# Designing an antibody against ubiquitin-related modifier 1

The surface covered on ubiquitin-related modifier 1 from Aspergillus oryzae centered on a short helix with an exposed methionine. Around it lay a glycine-containing turn, polar and charged loops, stretches of strand and the C-terminal tail. The binder was an antibody Fv.

Target sequence: MTTDTEINPESARPEAHGSLSVTVEFTGGLEMLFSNERKHSVTLPARLSDGGRPSISFLLEYLVKNVMKDERKELFMLEDNVRPGILVLINDADWELEGEEKYELQPADNIVFVSTLHGG

Starting design: VH: QVQLVQSGAEVKKPGASVKVSCKASGYTFTDYVINWMRQAPGQGLEWMGWIIIIFGFSTYADKFQGRVTFTLDTSISTAYMELSRLRSDDTAVYYCARTELDSGQRLDYWGQGTLVTVSS VL: DVVMTQSPLSLPVTLGQPASISCRSSQSLLNSDGDNLLHWYLQKPGQSPQLLIYLGSNRFSGVPDRFSGSGSGTDFTLKISRVEAEDVGVYYCMQISPQPYTFGQGTKLEIK

Computed backbone of the complex, before any changes:
């Protein structure tokens, strides 16, 4: 249990309010697909209709549907995952260390998508 | 020193196509984005689209969708813009300009411009 | 499409006097990073456009400090504190959120 509960007087309220907020960042050219804005505040339901918690997979679909400014989904996603050549960081750690697309989002997470250089 | 050198002026008939080249030097071509603009005689600037060089992905302004294609030859650091089914109102000076990735689309260096005249 | 409206369209100025150019967008250009997604360019007679001010207020490298940009959201201003002969040309503002990126109509600055 962390010591930070005194900072927010609303911390005594249950998670039943049903949302969580994360920061998403796009760099390496990806920002051009997301309104030339590097940082985005994204609010997601804390629980999905099946009772599960939102994962990176859920975030990807949300971003393509609601935030991305290009109809060509394949510039960001391929076969329900990030396009090859996109690096994903979860709170500054490579997502490989955190469970990749199945990582369950936490409040105030910082998710960074970086397009990396590789031959085409 | 950064340079973008464009191909020479062209005179075309309505219905033809034109291909303008933009050769880059003095910087790492693949780290940048090329934007294309045009300026009809005595008029303002109009954005036509961009190509992210490392990905070869292009976006075109809706007005030009279906008539314009951006291509690259990275072996000679050259970008191309081809505009088809030319009309007299396509008469303009065409410019390429570069943008650094993660820079908010500032067009820091421009080519000298290529006059394309479409007349019957 | 976001409409960028410049005023005045023609700006005759006495050498050595200040000049001010307005640019208004049809929607806010301020993003959540705190950046105004708007740039200013100068096209001198017979030349390509050149970048003057980026993200509303930042002078590009090599641009004299008599040029300044200000404003936020929908209203932006380019100021020249003391106009010199080399400042003659057409000034354009450009928005880069959302696509298509759009320019203002241009403001032609001339020495009278």

All structures and effects on binding were computed predictions, not measurements. Residues are numbered sequentially along each chain, and those without a heavy-chain or light-chain label belong to the target.

At the start, the heavy chain surrounded M32 and reached L75, while the light chain met the polar stretch from N36 to K39. Each mutant was made from the incumbent, the best design up to that point, and compared with it.

## Mutant 1

Heavy-chain I52->W + Q105->M was assessed, and the binder was predicted to outperform the starting design. In CDR-H2, isoleucine had touched only M32, whereas tryptophan also reached G29 and L75. In CDR-H3, methionine kept glutamine's contact with M32 and added N36. More nonpolar surface around the exposed methionine probably helped, although neither swap was tested alone. Both were carried forward.

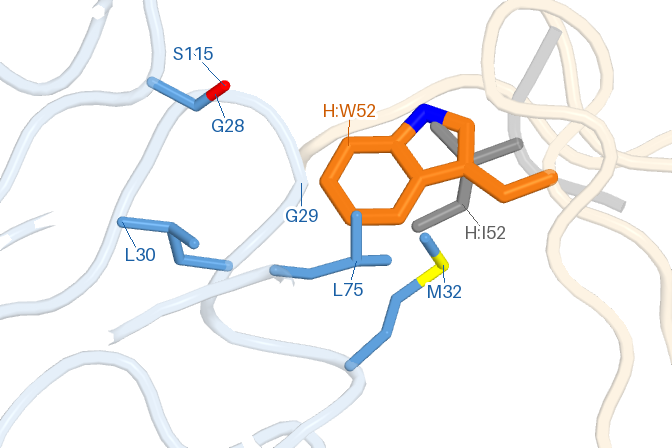
Heavy-chain I52->W near G29, M32 and L75, with the old side chain gray, the new one orange and target residues blue. Dashes in these pictures mark polar contacts in a single prediction; the text follows the consensus of the predictions, so the two can differ.

## Mutant 2

With heavy-chain S58->T + light-chain N31->Q + S32->Y + S97->Q, modeled binding surpassed the incumbent's. Light-chain Y32 traded serine's hydrogen bonds to E37 and K39 for packing against K39 and S41. The longer glutamines found new hydrogen bonds, light-chain Q31 to the R38 backbone and light-chain Q97 to E37. Heavy-chain T58 retained a backbone bond to R72. Credit could not be divided among the swaps, and all four were kept.

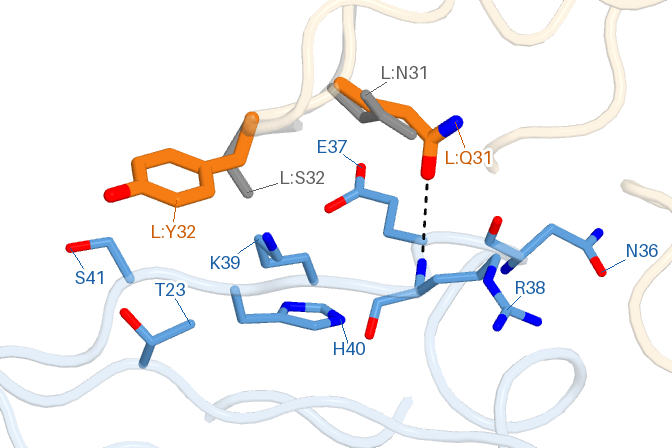
Light-chain S32->Y + N31->Q beside E37, R38, K39 and S41.

## Mutant 3

According to the prediction, heavy-chain W52->I + F57->Y + light-chain Y32->S + Q99->Y bound far worse than the incumbent. Heavy-chain I52 no longer reached G29, while heavy-chain Y57 stayed against L75. Light-chain S32 recovered its hydrogen bonds in place of packing, and light-chain Y99 bonded to D70 and the K69 backbone. These polar gains apparently did not offset the losses, and the incumbent stood.

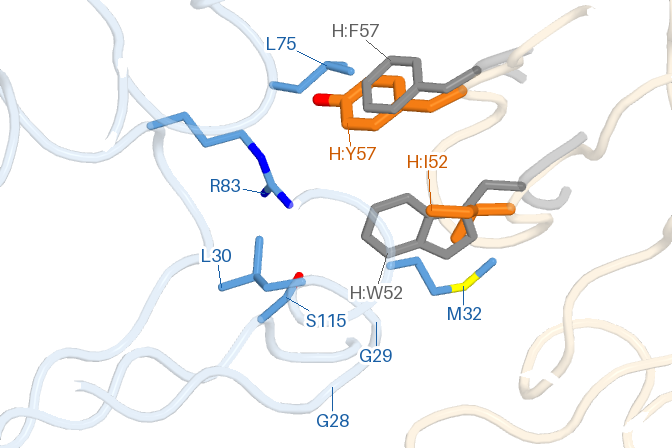
Heavy-chain W52->I + F57->Y with G29, M32 and L75.

## Mutant 4

For heavy-chain I54->L + D102->Y, predicted affinity fell steeply, and the complex had no reliable arrangement. The isoleucine had lacked a steady contact, but the aspartate had rested against T27 and hydrogen-bonded to the G28 backbone, with its own backbone bonding to E31. A bulky ring may have disrupted that close fit, even though it removed a negative charge near E31. Neither swap was kept.

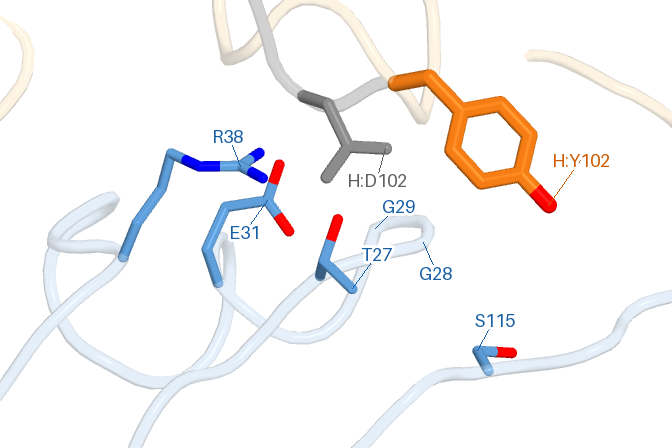
Heavy-chain D102->Y with T27, G28 and E31.

## Mutant 5

The case modeled here was heavy-chain M105->L + light-chain D33->W, and it appeared to impair binding severely. The methionine had spanned M32 and N36, and the aspartate had lain against positively charged K39. A branched leucine or a large neutral ring might have suited these sites poorly, but the antibody's placement was too uncertain to tell. The pair was discarded.

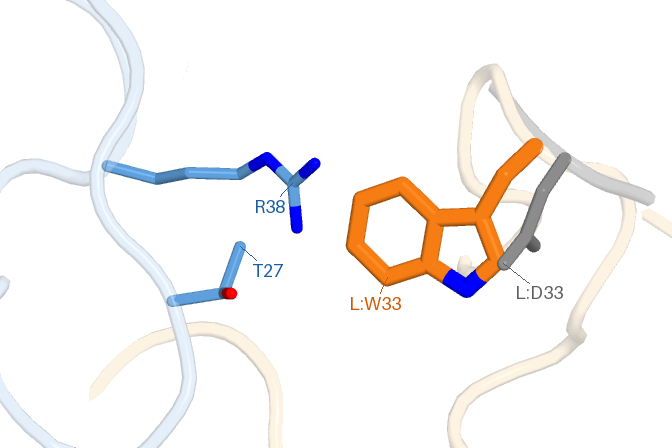
Light-chain D33->W with T27 and R38, the old binder superimposed on the new pose.

## Mutant 6

On assessment, light-chain Y32->W + Y101->L was predicted to underperform the incumbent by a wide margin, and no trustworthy docking emerged. Leucine could not supply the side-chain hydrogen bond that light-chain Y101 had presumably made to N36, and tryptophan changed the ring lying against K39 and S41. Either swap could have been responsible.

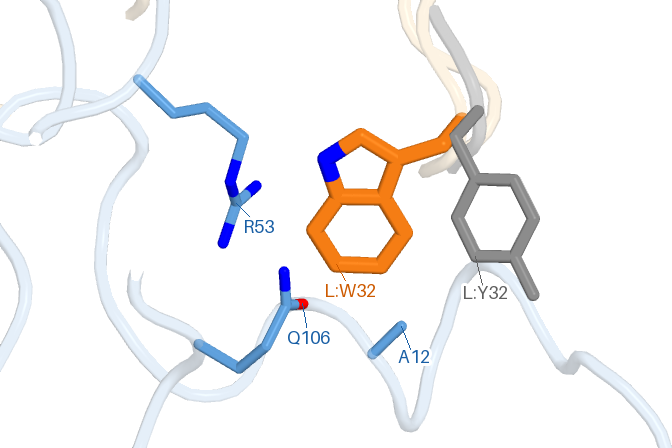
Light-chain Y32->W with A12, R53 and Q106, the old binder overlaid on the new pose.

## Mutant 7

The heavy-chain T58->S variant's computed binding slightly exceeded the incumbent's. Both residues bonded to R72 through their backbone, which did not require threonine's methyl group. Nearby, heavy-chain W52 and F55 regained L75 and heavy-chain F57 reached L33, although heavy-chain T59 lost its bond to R72. The smaller residue may have let the aromatic rings settle. This mutant became the incumbent.

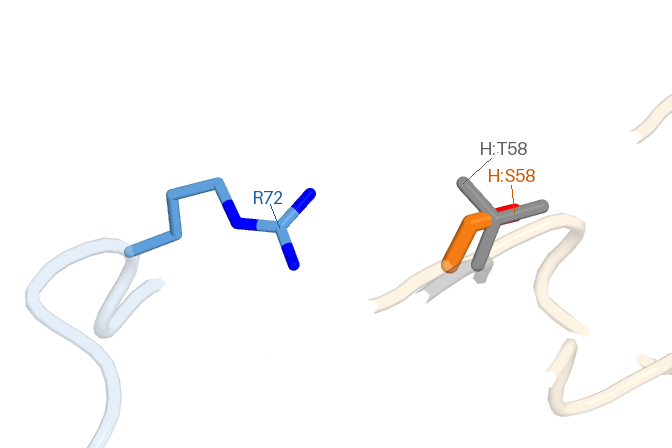
Heavy-chain T58->S beside R72.

## Mutant 8

According to the prediction, heavy-chain F55->R + light-chain I96->Q bound much more weakly than the incumbent. Phenylalanine had nestled against L75, R83 and L117. Arginine hydrogen-bonded to S115 and the G120 backbone, but gave up that packing and put a positive charge near R83. Glutamine kept isoleucine's backbone bond to N36 without its packing. Repulsion and lost nonpolar contact were both plausible causes.

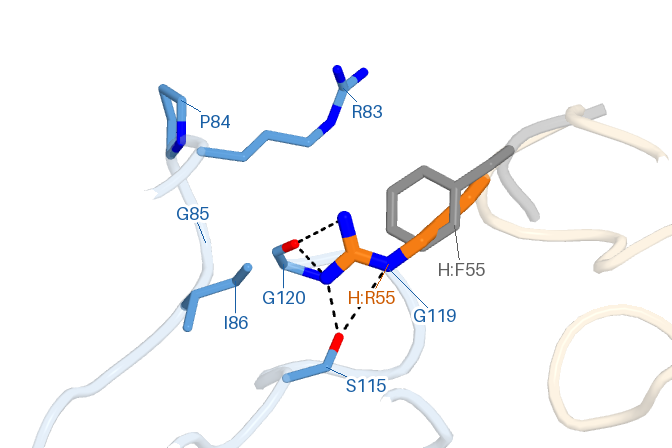
Heavy-chain F55->R with R83, S115, G119 and G120.

## Mutant 9

For light-chain Y32->R, expected affinity fell relative to the incumbent. Arginine formed a salt bridge with E37 and touched H40 and S41, but tyrosine's contact with K39 disappeared, as did the packing of light-chain Q31 against E37. A surface salt bridge competes with water, so it may have returned less than the rearrangement cost.

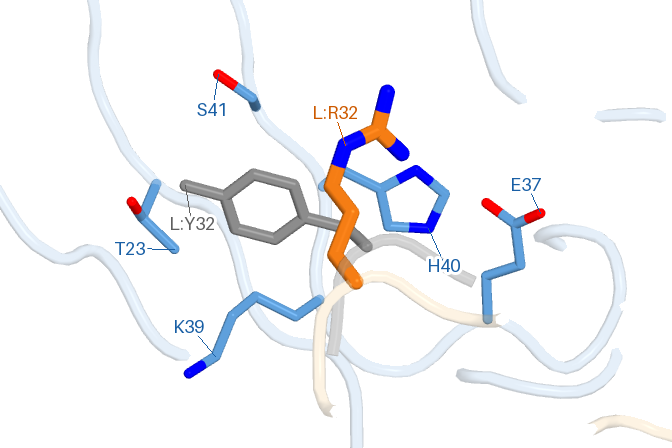
Light-chain Y32->R with E37, K39, H40 and S41.

## Mutant 10

When modeled, heavy-chain F55->W + F57->W + light-chain Y32->D + Q97->S appeared to weaken binding. The larger rings reached less of the target: heavy-chain W55 retained only R83, and heavy-chain W57 only L75. Light-chain D32 hydrogen-bonded to S41 and light-chain S97 to the S35 backbone. The lost packing suggested that phenylalanine fitted better, though no swap was isolated.

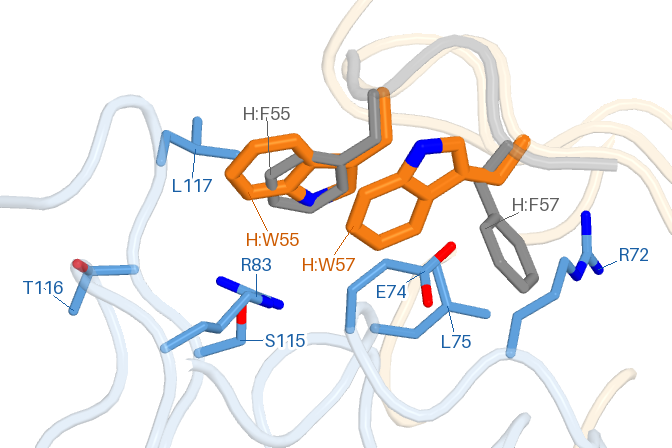
Heavy-chain F57->W + F55->W with R72, L75, R83 and L117.

## Mutant 11

Heavy-chain F57->Y + T59->W was assessed, and the binder was predicted to trail the incumbent. Tryptophan lay against D70, which threonine had only grazed, but tyrosine kept just L75 and lost L33 and R72. Heavy-chain W50 also came away from M32. The added bulk may have displaced the loop from the helix.

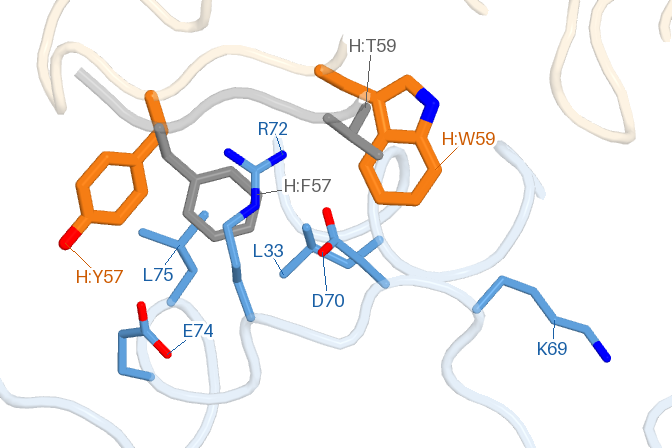
Heavy-chain F57->Y + T59->W with L33, D70, R72 and L75.

## Mutant 12

The heavy-chain I54->S variant's modeled binding fell short of the incumbent's. Isoleucine had merely brushed L117, whereas serine touched H118 and hydrogen-bonded to its backbone. Other contacts with the tail appeared, while heavy-chain W52 and F55 both lost L75. Exchanging nonpolar packing for a hold on a probably flexible tail seemed a poor trade.

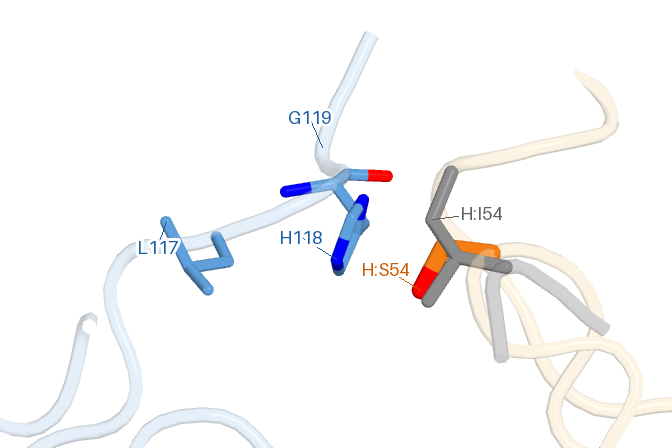
Heavy-chain I54->S beside L117, H118 and G119.

## Mutant 13

The prediction had light-chain Q31->Y binding far worse than the incumbent. Glutamine had rested against E37, and with tyrosine the antibody could not be placed reliably. This single swap marked the position as sensitive. The ring may have been too bulky for a site that had accommodated both asparagine and glutamine.

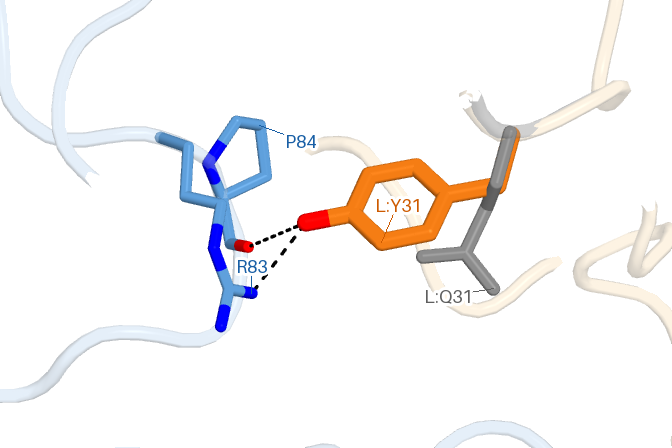
Light-chain Q31->Y with R83 and P84, the old binder superimposed on the new pose.

## Mutant 14

For heavy-chain W52->M + F55->L + M105->G + light-chain Q31->N, computed affinity dropped sharply. Heavy-chain M52 lost L30 and L75, heavy-chain L55 lost L75 and L117, and heavy-chain G105 left M32 and scarcely reached N36. Light-chain N31 still met E37. Thinner packing across the hydrophobic center was the likeliest explanation.

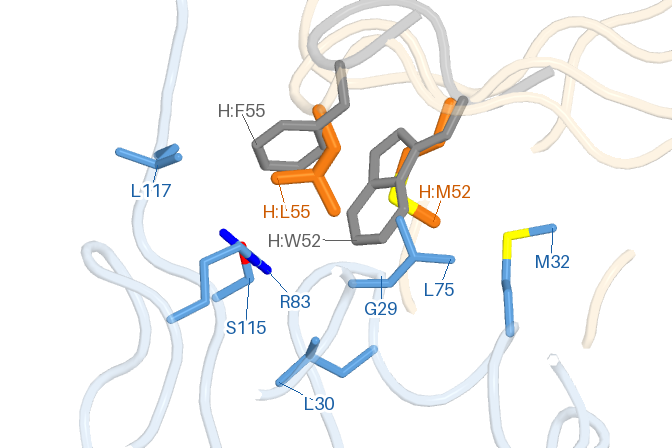
Heavy-chain W52->M + F55->L with L30, M32, L75, R83 and L117.

## Mutant 15

The modeled swap was light-chain Y32->S, and it appeared to leave binding about the same. Serine replaced packing against K39 and S41 with a hydrogen bond to the K39 backbone, and the heavy chain gained contacts with the tail. The tyrosine therefore seemed dispensable, which pointed to the other swaps as the trouble in mutant 3. The incumbent was retained.

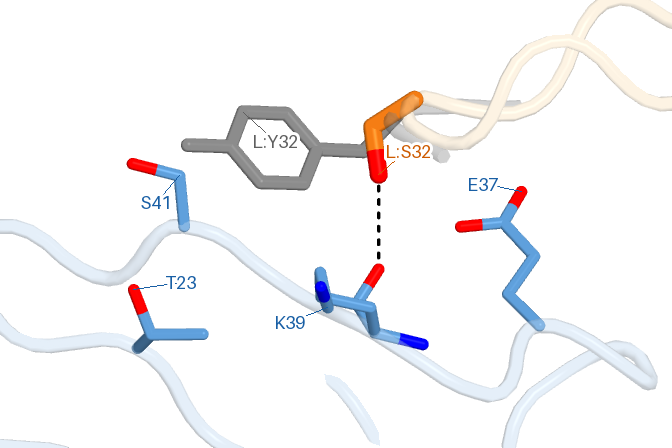
Light-chain Y32->S with E37, K39 and S41.

## Mutant 16

Heavy-chain M105->L + light-chain Q31->Y + Q97->K + Y101->T was assessed, and its predicted performance lay far below the incumbent's. The replaced residues had lined M32, N36 and E37, and the new contacts were too uncertain to interpret. Light-chain Q31->Y had been very damaging alone and might have sufficed here, so the other swaps could not be judged.

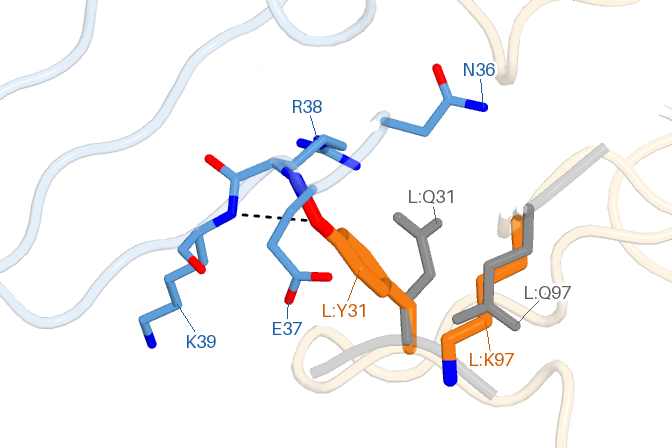
Light-chain Q31->Y + Q97->K with N36, E37, R38 and K39, the old binder overlaid on the new pose.

## The resulting design

The best design was mutant 7, which differed from the start by heavy-chain I52->W + Q105->M + light-chain N31->Q + S32->Y + S97->Q. It was predicted to bind far better than the starting design, with moderate confidence in the modeled interface.

Final design: VH: QVQLVQSGAEVKKPGASVKVSCKASGYTFTDYVINWMRQAPGQGLEWMGWIWIIFGFSTYADKFQGRVTFTLDTSISTAYMELSRLRSDDTAVYYCARTELDSGMRLDYWGQGTLVTVSS VL: DVVMTQSPLSLPVTLGQPASISCRSSQSLLQYDGDNLLHWYLQKPGQSPQLLIYLGSNRFSGVPDRFSGSGSGTDFTLKISRVEAEDVGVYYCMQIQPQPYTFGQGTKLEIK

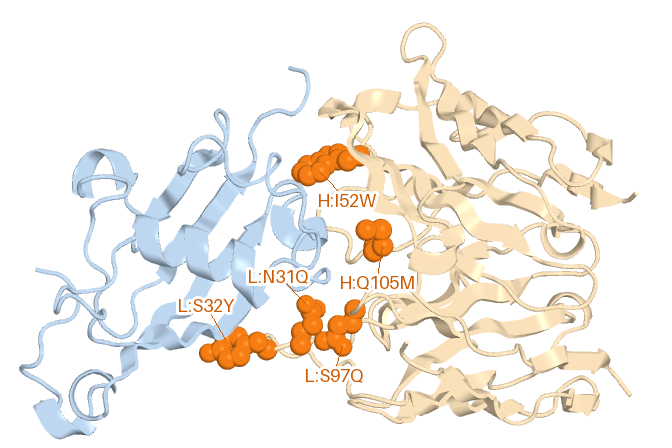
The final complex, with the target pale blue, the binder pale orange and side chains that differ from the start as orange spheres.

## What this target wants from a binder

The predictions favored broad nonpolar cover over M32 and L75. Heavy-chain W52 bridged the two, heavy-chain V33, W50, L101 and M105 surrounded M32, and heavy-chain F55 and F57 met L75. Designs replacing either phenylalanine fared worse, though always alongside other swaps.

Around this center, the favored design kept close polar fits: heavy-chain D102 at the G28 backbone, a small serine at heavy-chain 58 beside R72, light-chain I96 and Y101 on N36, and an amide side chain at light-chain 31 against E37. Light-chain 32 accepted tyrosine or serine.

Single swaps argued most directly against tyrosine at light-chain 31, arginine at light-chain 32 and serine at heavy-chain 54. More broadly, the predictions favored preserving the central packing over trading it for hydrogen bonds to the C-terminal tail.